# Reading a Nanobody Interface on a Transposase Helix Pair

The binder covers a mostly nonpolar strip of the target, running from one helix across a short loop to the next, with charged residues along its edges. The target is a PD-(D/E)XK nuclease family transposase from Sphingobacteriaceae, and the sequence shown may be only one domain of it. The binder is a nanobody, numbered sequentially along the chain. The structures are computed, and so are the effects on binding, which come from scoring interfaces built by a model; nothing here is measured.

Target sequence: MSYISSLEQKRVYNATIAYAEKEGMEKGRLEERAKAEAEKLAEKLKSALEFKKIVVAVEDIAKALRLTVEQVEELT

Starting binder sequence: QVQLQESGGGLVQAGSSLRLACAATGSVVKINGTGWYRQAPGKQRGMVAIITSGGTTLYADSVKGRFTISRDNAKNTVYLQMNSLKPEDTATYYCHAAVRESPYPSGGYTHYWGQGTQVTVSS

The predicted pose of the binder on its target:
């Protein structure tokens, strides 16, 4: 153990850093996708409420915006 | 009161385009949403496209990408541009308006309908 060369120690360290960077990049990509999907849902719900207020049929709103009837019915 | 007059219907070949217009008169500043519904013989009247006073649009799946609703506020007119028409688009097209009749935010809406314009798409 104590005879591992300084080059081998550098290779292990570099591989550990590269792996941690890859994991951090993947986590960041997943978080940005989740944020984008949440923002898209919020815009859909805002639009659905607007159409509900002018008495467009709930089924028409739900189908057109890819929401459930329950999601549209629950908007206030 | 609001009165709605449709125009622009007709008989066309599949793949053709038509532009429907719905002119509104009367208490037009109260209109909160305007749109198009269609009814084929033996079918229920179905939503086609709606535009709100704020400019937000909604489309039925069967017409997305082919139909475009727009509004000209200077003329109090709403248009439906219908491209790539198919035989299944054959129907009577009705203009519809939702109007807030009450000055109160919780007040109800009144629905106004035009008399309809026929669109027939032959194969």
């Amino acid at each position: 153990m104590s005879y591992i060369s300084s080059l081998e120690q550098k290779r292990v360290y570099n591989a550990t850093i590269a792996y941690a960077e890859k994991e951090g990049m993947e986590k960041g990509r997943l978080e940005e996708r989740a944020k984008a999907e949440a923002e898209k849902l919020a815009e859909k719900l805002k639009s659905a409420l607007e159409f509900k207020k002018i008495v467009v049929a709930v089924e028409d709103i739900a189908k057109a915006l890819r929401l459930t009837v329950e999601q549209v019915e629950e908007l206030t | 009161q609001v009165q709605l007059q449709e125009s622009g219907g007709g008989l066309v070949q599949a793949g053709s385009s038509l532009r429907l217009a719905c002119a509104a008169t009367g208490s037009v500043v109260k209109i909160n949403g305007t749109g198009w519904y269609r009814q084929a013989p033996g079918k229920q009247r179905g939503m086609v496209a709606i535009i709100t006073s704020g400019g937000t649009t909604l489309y039925a799946d069967s017409v997305k990408g082919r139909f475009t609703i727009s509004r000209d506020n200077a003329k109090n007119t709403v248009y439906l541009q219908m491209n790539s028409l198919k035989p299944e688009d054959t129907a009577t097209y009705y203009c519809h308006a939702a109007v807030r009749e009450s000055p109160y935010p919780s007040g109800g809406y009144t629905h106004y309908w035009g008399q309809g314009t026929q669109v027939t798409v032959s194969s």

On the target, F51 and I54 lie on the first helix, V55 and V56 in the loop, and I61, A64 and L65 on the second helix. In the starting model, binder CDR2 covers much of this strip: I50 meets F51 and V56, L58 sits among F51, I61, A64 and L65, and T52 and T56 both hydrogen-bond to E50. From CDR3, Y109 rests on K53, I54 and V55, while H111 touches V55. In the framework, M47 lies against D60, D61 forms a salt bridge with R66, and K64 hydrogen-bonds to the backbone of A64, though its charge also sits near that of R66.

## 1. G54A + L58D + Y109Q

The variant G54A + L58D + Y109Q brings a large predicted loss, and the starting design stays the running best. G54 only grazes target E50, but L58 and Y109 both make broad nonpolar contact, and the model no longer places any of the three with confidence. A likely contributor is D58, which puts a negative charge where leucine met F51, I61, A64 and L65.

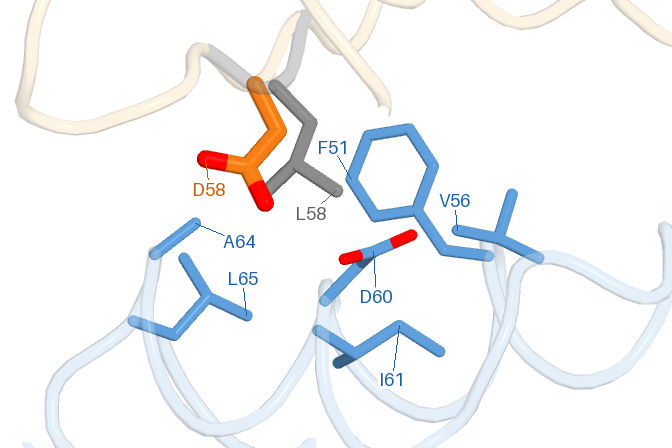
L58D laid onto the earlier pose, with the old side chain in gray, the new one in orange and target residues F51, V56, D60, I61, A64 and L65 in blue. In every panel, a dashed line is a polar contact in that particular model; the text counts only contacts that most of the models share.

## 2. G33S + I50W + Y109K

G33S + I50W + Y109K is predicted to destabilize the complex strongly, so it is set aside. G33, in CDR1, lies close to target I54; I50 covers F51 and V56; Y109 covers K53, I54 and V55. None of these contacts survives in a dependable model. Perhaps K109 is poorly suited to its site, since it brings a positive charge towards K53, but the three replacements cannot be separated.

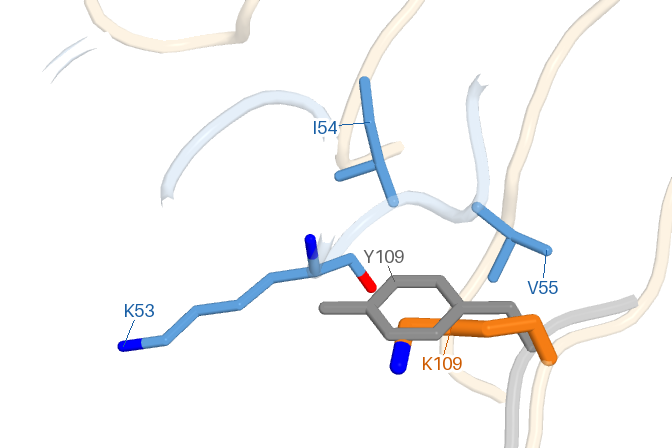
Y109K laid onto the earlier pose, beside target residues K53, I54 and V55.

## 3. I50F + L58N + Y109P

With I50F + L58N + Y109P, the modelled interface deteriorates badly, and the running best does not change. All three residues belong to the nonpolar core of the contact, I50 and L58 from CDR2 and Y109 from CDR3, and their new positions on the target are uncertain. N58 offers a polar amide to the nonpolar group around F51 and L65, which may account for part of the loss.

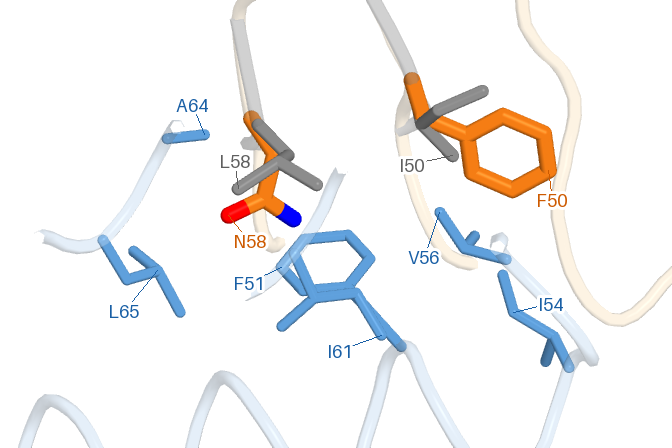
L58N and I50F laid onto the earlier pose, near target residues F51, I54, V56, I61, A64 and L65.

## 4. G33A + I50H + T52V

G33A + I50H + T52V gives a predicted loss, plain but smaller than the earlier ones, and is not carried forward. Before the change, T52 hydrogen-bonds to target E50 and also touches F51, while I50 covers F51 and V56. Afterwards the model gives no reliable contacts for the replaced residues. Valine has no hydroxyl with which to hydrogen-bond to E50, a plausible part of the cost.

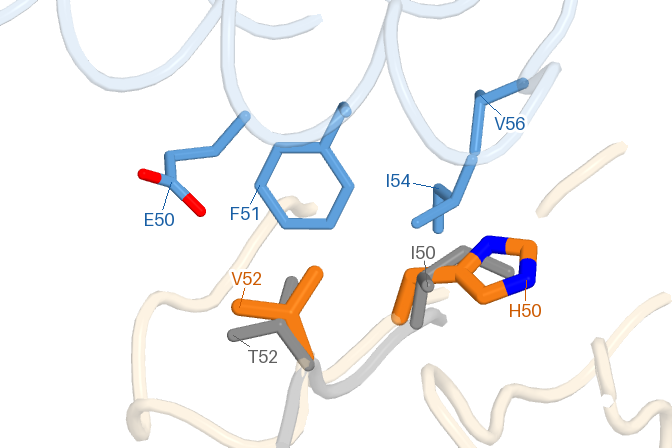
T52V and I50H, with target residues E50, F51, I54 and V56.

## 5. G33P + G54S + Y59A

The variant G33P + G54S + Y59A is also a plain predicted loss, leaving the running best in place. These residues sit at the margins of the contact: G33 is near target I54, G54 near E50 and Y59 near A64, each touching only lightly. The model cannot settle where they go after replacement. Proline restricts the backbone far more than glycine does, so G33P may disturb CDR1, though nothing isolates it.

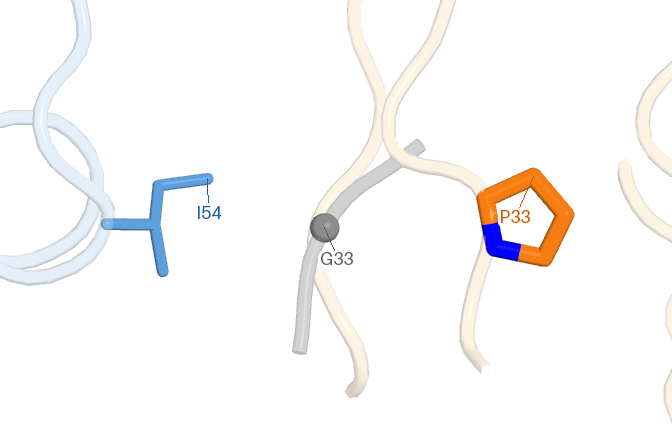
G33P laid onto the earlier pose, close to target residue I54.

## 6. V28I + N32K + E101T

V28I + N32K + E101T yields a predicted gain and becomes the running best. V28 in CDR1 and E101 in CDR3 have no lasting contact with the target, and their replacements make none either. At position 32, also in CDR1, lysine brushes I54 just as asparagine did. The contacts therefore do not explain the improvement, and it cannot be assigned to any one replacement.

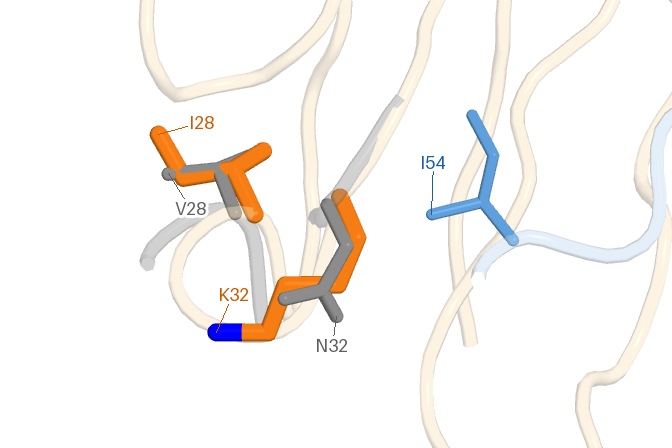
N32K and V28I, with target residue I54.

## 7. H111L

H111L is predicted to stabilize the complex, and it joins the running best. In the current model, CDR3 residue H111 only skims I54 and V55 on the target. L111 lies firmly against V55, and A98, also in CDR3, now reaches I54. Leucine is fully nonpolar where histidine is partly polar, which probably suits this nonpolar loop better. As a single replacement, H111L can take the credit for the predicted gain.

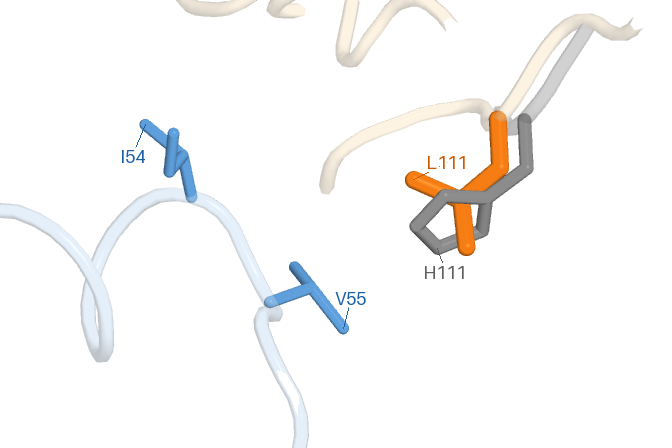
H111L, beside target residues I54 and V55.

## 8. T56E + L58F + L111I

T56E + L58F + L111I causes a large predicted loss and is dropped. T56 hydrogen-bonds to target E50, L58 fills the space among F51, I61, A64 and L65, and L111 covers V55; after the change, no trustworthy arrangement replaces them. E56 would bring a negative charge up to E50, a likely source of repulsion. How much F58 or I111 adds is unknown.

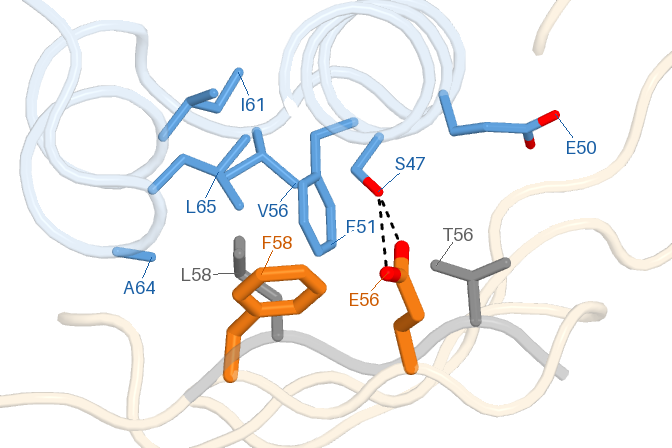
L58F and T56E, around target residues S47, E50, F51, V56, I61, A64 and L65.

## 9. I50F + T56R + Y109H

For I50F + T56R + Y109H the outcome is again a large predicted loss, and the running best stands. Yet this model does show contacts. R56 forms salt bridges with target E43 and E50 and hydrogen-bonds to S47, while F50 keeps F51 and V56 and adds I54. Against that, R56 lies near the like charge of K46, and H109 keeps only I54, giving up K53 and V55. These costs may outweigh the new salt bridges.

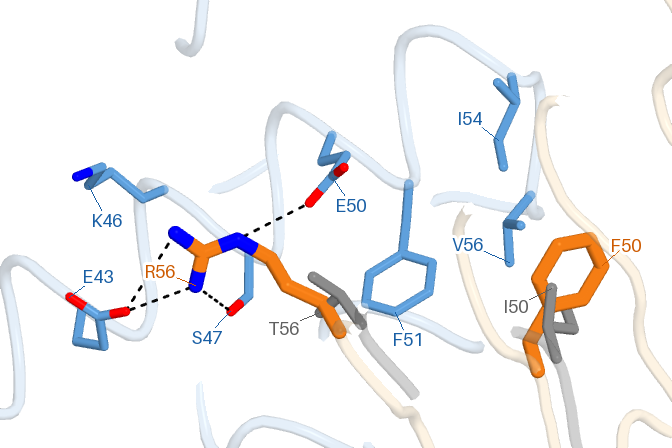
T56R and I50F, with target residues E43, K46, S47, E50, F51, I54 and V56.

## 10. A98I

A98I leaves predicted binding essentially unchanged, so the running best keeps A98. The larger isoleucine still rests on target I54, as alanine does. Around it, Y109 gains a hydrogen bond to the backbone of K53, while L111 loses its hold on V55. The gain and the loss may roughly cancel, so extra nonpolar bulk at position 98 brings no predicted advantage.

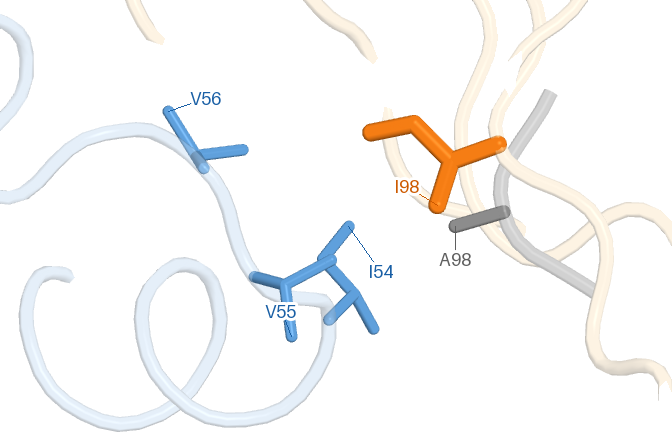
A98I, near target residues I54, V55 and V56.

## 11. I50Y

I50Y is a predicted loss of plain size and is not kept. Y50 still covers target F51 and V56 and reaches I54 as well, and Y37 in the binder gains a hydrogen bond to D60. Even so, L111 no longer meets V55. Tyrosine is bulkier than isoleucine and may crowd the neighbouring loop. This single replacement shows that added contact at position 50 need not improve the modelled interface.

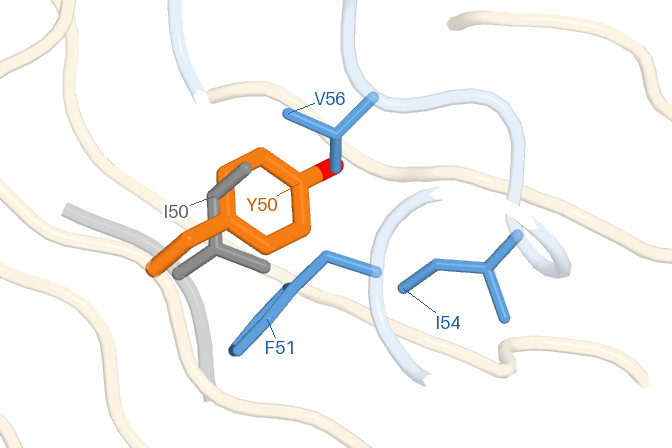
I50Y, with target residues F51, I54 and V56.

## 12. K32W + T52R + L58M

K32W + T52R + L58M is predicted to destabilize the complex severely, and the running best is retained. K32 makes only slight contact with target I54, but T52 hydrogen-bonds to E50 and L58 covers the nonpolar patch around F51. Confidence in all three placements disappears. Charge and polarity offer no simple account, since R52 is charged oppositely to E50 and M58 remains nonpolar. The cause stays open.

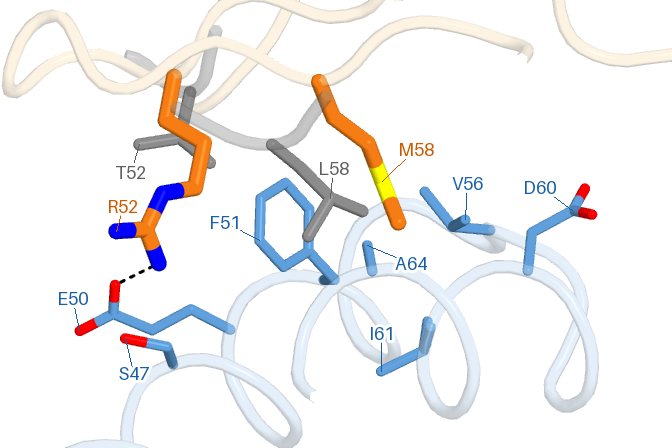
L58M and T52R, among target residues S47, E50, F51, V56, D60, I61 and A64.

## 13. T57K

T57K makes no real difference to the prediction, and T57 remains in the running best. This CDR2 residue sits at the edge of the contact, where threonine only just reaches target F51. Lysine does the same. With so little contact before or after, the flat result is unsurprising: the added charge neither finds a partner nor disturbs a neighbour in the model.

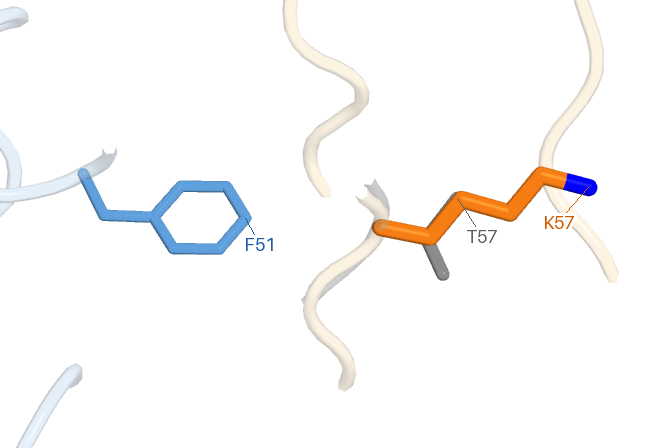
T57K, beside target residue F51.

## 14. G54S

G54S is predicted to be neutral, so the running best still carries G54. Glycine has no steady contact here, whereas S54 hydrogen-bonds to target E50 through its hydroxyl. Meanwhile T56 no longer lies against E50. The new bond may be offset by that lost contact, which would explain why a visible hydrogen bond brings no predicted benefit.

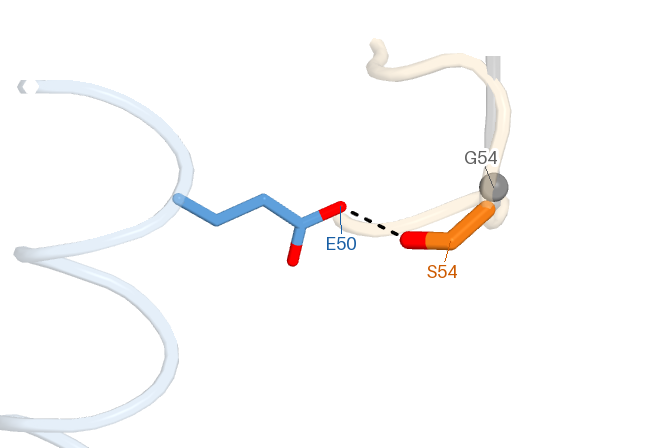
G54S, with target residue E50.

## 15. K32Y + A98P + Y109F

With K32Y + A98P + Y109F, the modelled interface deteriorates greatly, and nothing is carried forward. K32 and A98 both approach target I54, and Y109 covers K53, I54 and V55; the model loses its grip on all of them. F109 keeps the aromatic ring, so P98 is a reasonable suspect, because proline limits how the CDR3 backbone can bend. No variant tests either alone.

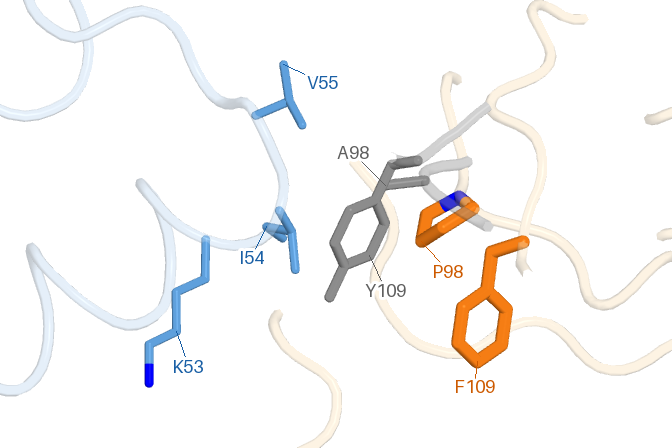
Y109F and A98P laid onto the earlier pose, near target residues K53, I54 and V55.

## 16. K30S + T52A + S106Y

K30S + T52A + S106Y produces a large predicted loss, and the running best is unchanged. K30 in CDR1 and S106 in CDR3 have no steady contact with the target, whereas T52 hydrogen-bonds to E50 and touches F51. No dependable contacts remain at these positions. A52 lacks the hydroxyl needed for that bond, which may contribute, although Y106 also adds considerable bulk to CDR3.

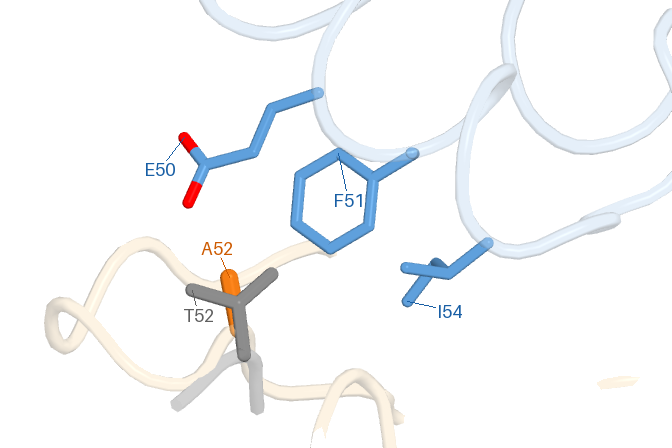
T52A laid onto the earlier pose, with target residues E50, F51 and I54.

## 17. L58Q

L58Q alone brings a large predicted loss, so L58 stays. Leucine sits among target F51, I61, A64 and L65, and once it is replaced the model has no confident placement for the side chain. Glutamine is similar in length but ends in a polar amide, which probably fits poorly among these nonpolar neighbours. Here no other replacement shares the responsibility.

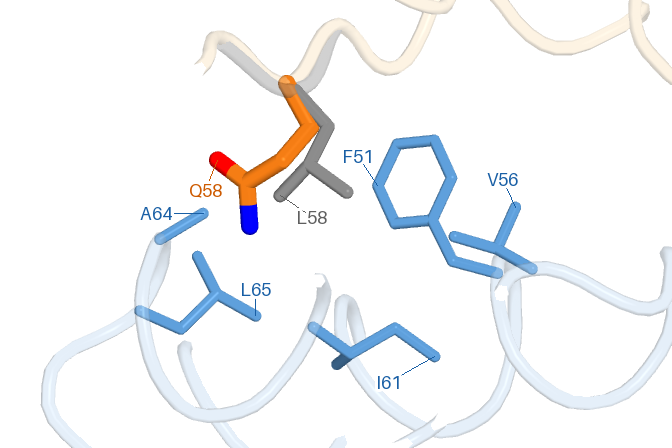
L58Q laid onto the earlier pose, around target residues F51, V56, I61, A64 and L65.

## 18. G54S + G107A + Y109I

G54S + G107A + Y109I gives a predicted gain and becomes the running best. S54 hydrogen-bonds to target E50, while A107, like G107, has no steady contact. I109 keeps I54 but gives up K53 and V55; T56 and L58 also lose some contact, with E50 and I61 respectively. A compact nonpolar side chain may suit I54, but the gain belongs to the combination. G54S alone was neutral, and the other two are untested singly.

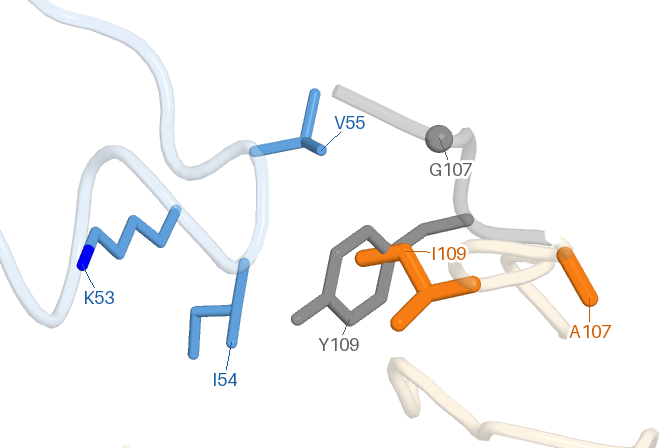
Y109I and G107A, beside target residues K53, I54 and V55.

## The final design

This last variant is the overall best, with a large predicted gain over the starting design. It combines V28I, N32K, G54S, E101T, G107A, Y109I and H111L. Confidence in its modelled interface is moderate, and whether it binds in reality is unknown.

Final binder sequence: QVQLQESGGGLVQAGSSLRLACAATGSIVKIKGTGWYRQAPGKQRGMVAIITSSGTTLYADSVKGRFTISRDNAKNTVYLQMNSLKPEDTATYYCHAAVRTSPYPSAGITLYWGQGTQVTVSS

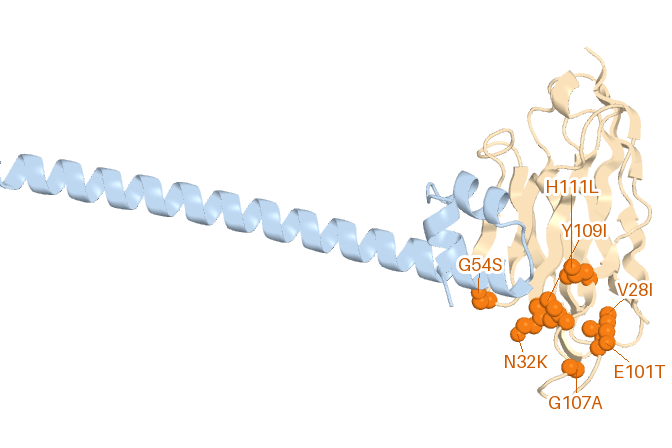
The whole final complex, with the target in pale blue, the binder in pale orange and the side chains that differ from the start as orange spheres.

## What this target wants from a binder

The predictions favor a nonpolar CDR2 center. Position 58 calls for leucine against F51, A64 and L65: L58Q fails alone, and D, N, F and M all fail in company. Position 50 favors isoleucine against F51 and V56. Tyrosine is worse by itself, while F, W and H appear only in losing combinations.

Around E50, the predictions favor small hydroxyl side chains. T52 and T56 persist throughout, and S54 is tolerated. Glutamate at 56 risks repulsion, and the salt bridges of R56 do not rescue its variant, though neither is tested alone.

In CDR3, leucine at 111 has the clearest support, covering V55. Isoleucine at 109 works within a winning combination, with its own share unknown. Alanine at 98 is sufficient against I54, since isoleucine adds nothing; proline there is doubtful.

At the edge, D61 pairs with R66 and M47 meets D60, but no variant tests them. The gain from positions 28, 32 and 101 remains unexplained. Overall, the predictions favor keeping polar or charged groups out of the nonpolar strip, and judging added bulk or a new bond by what neighbouring residues lose.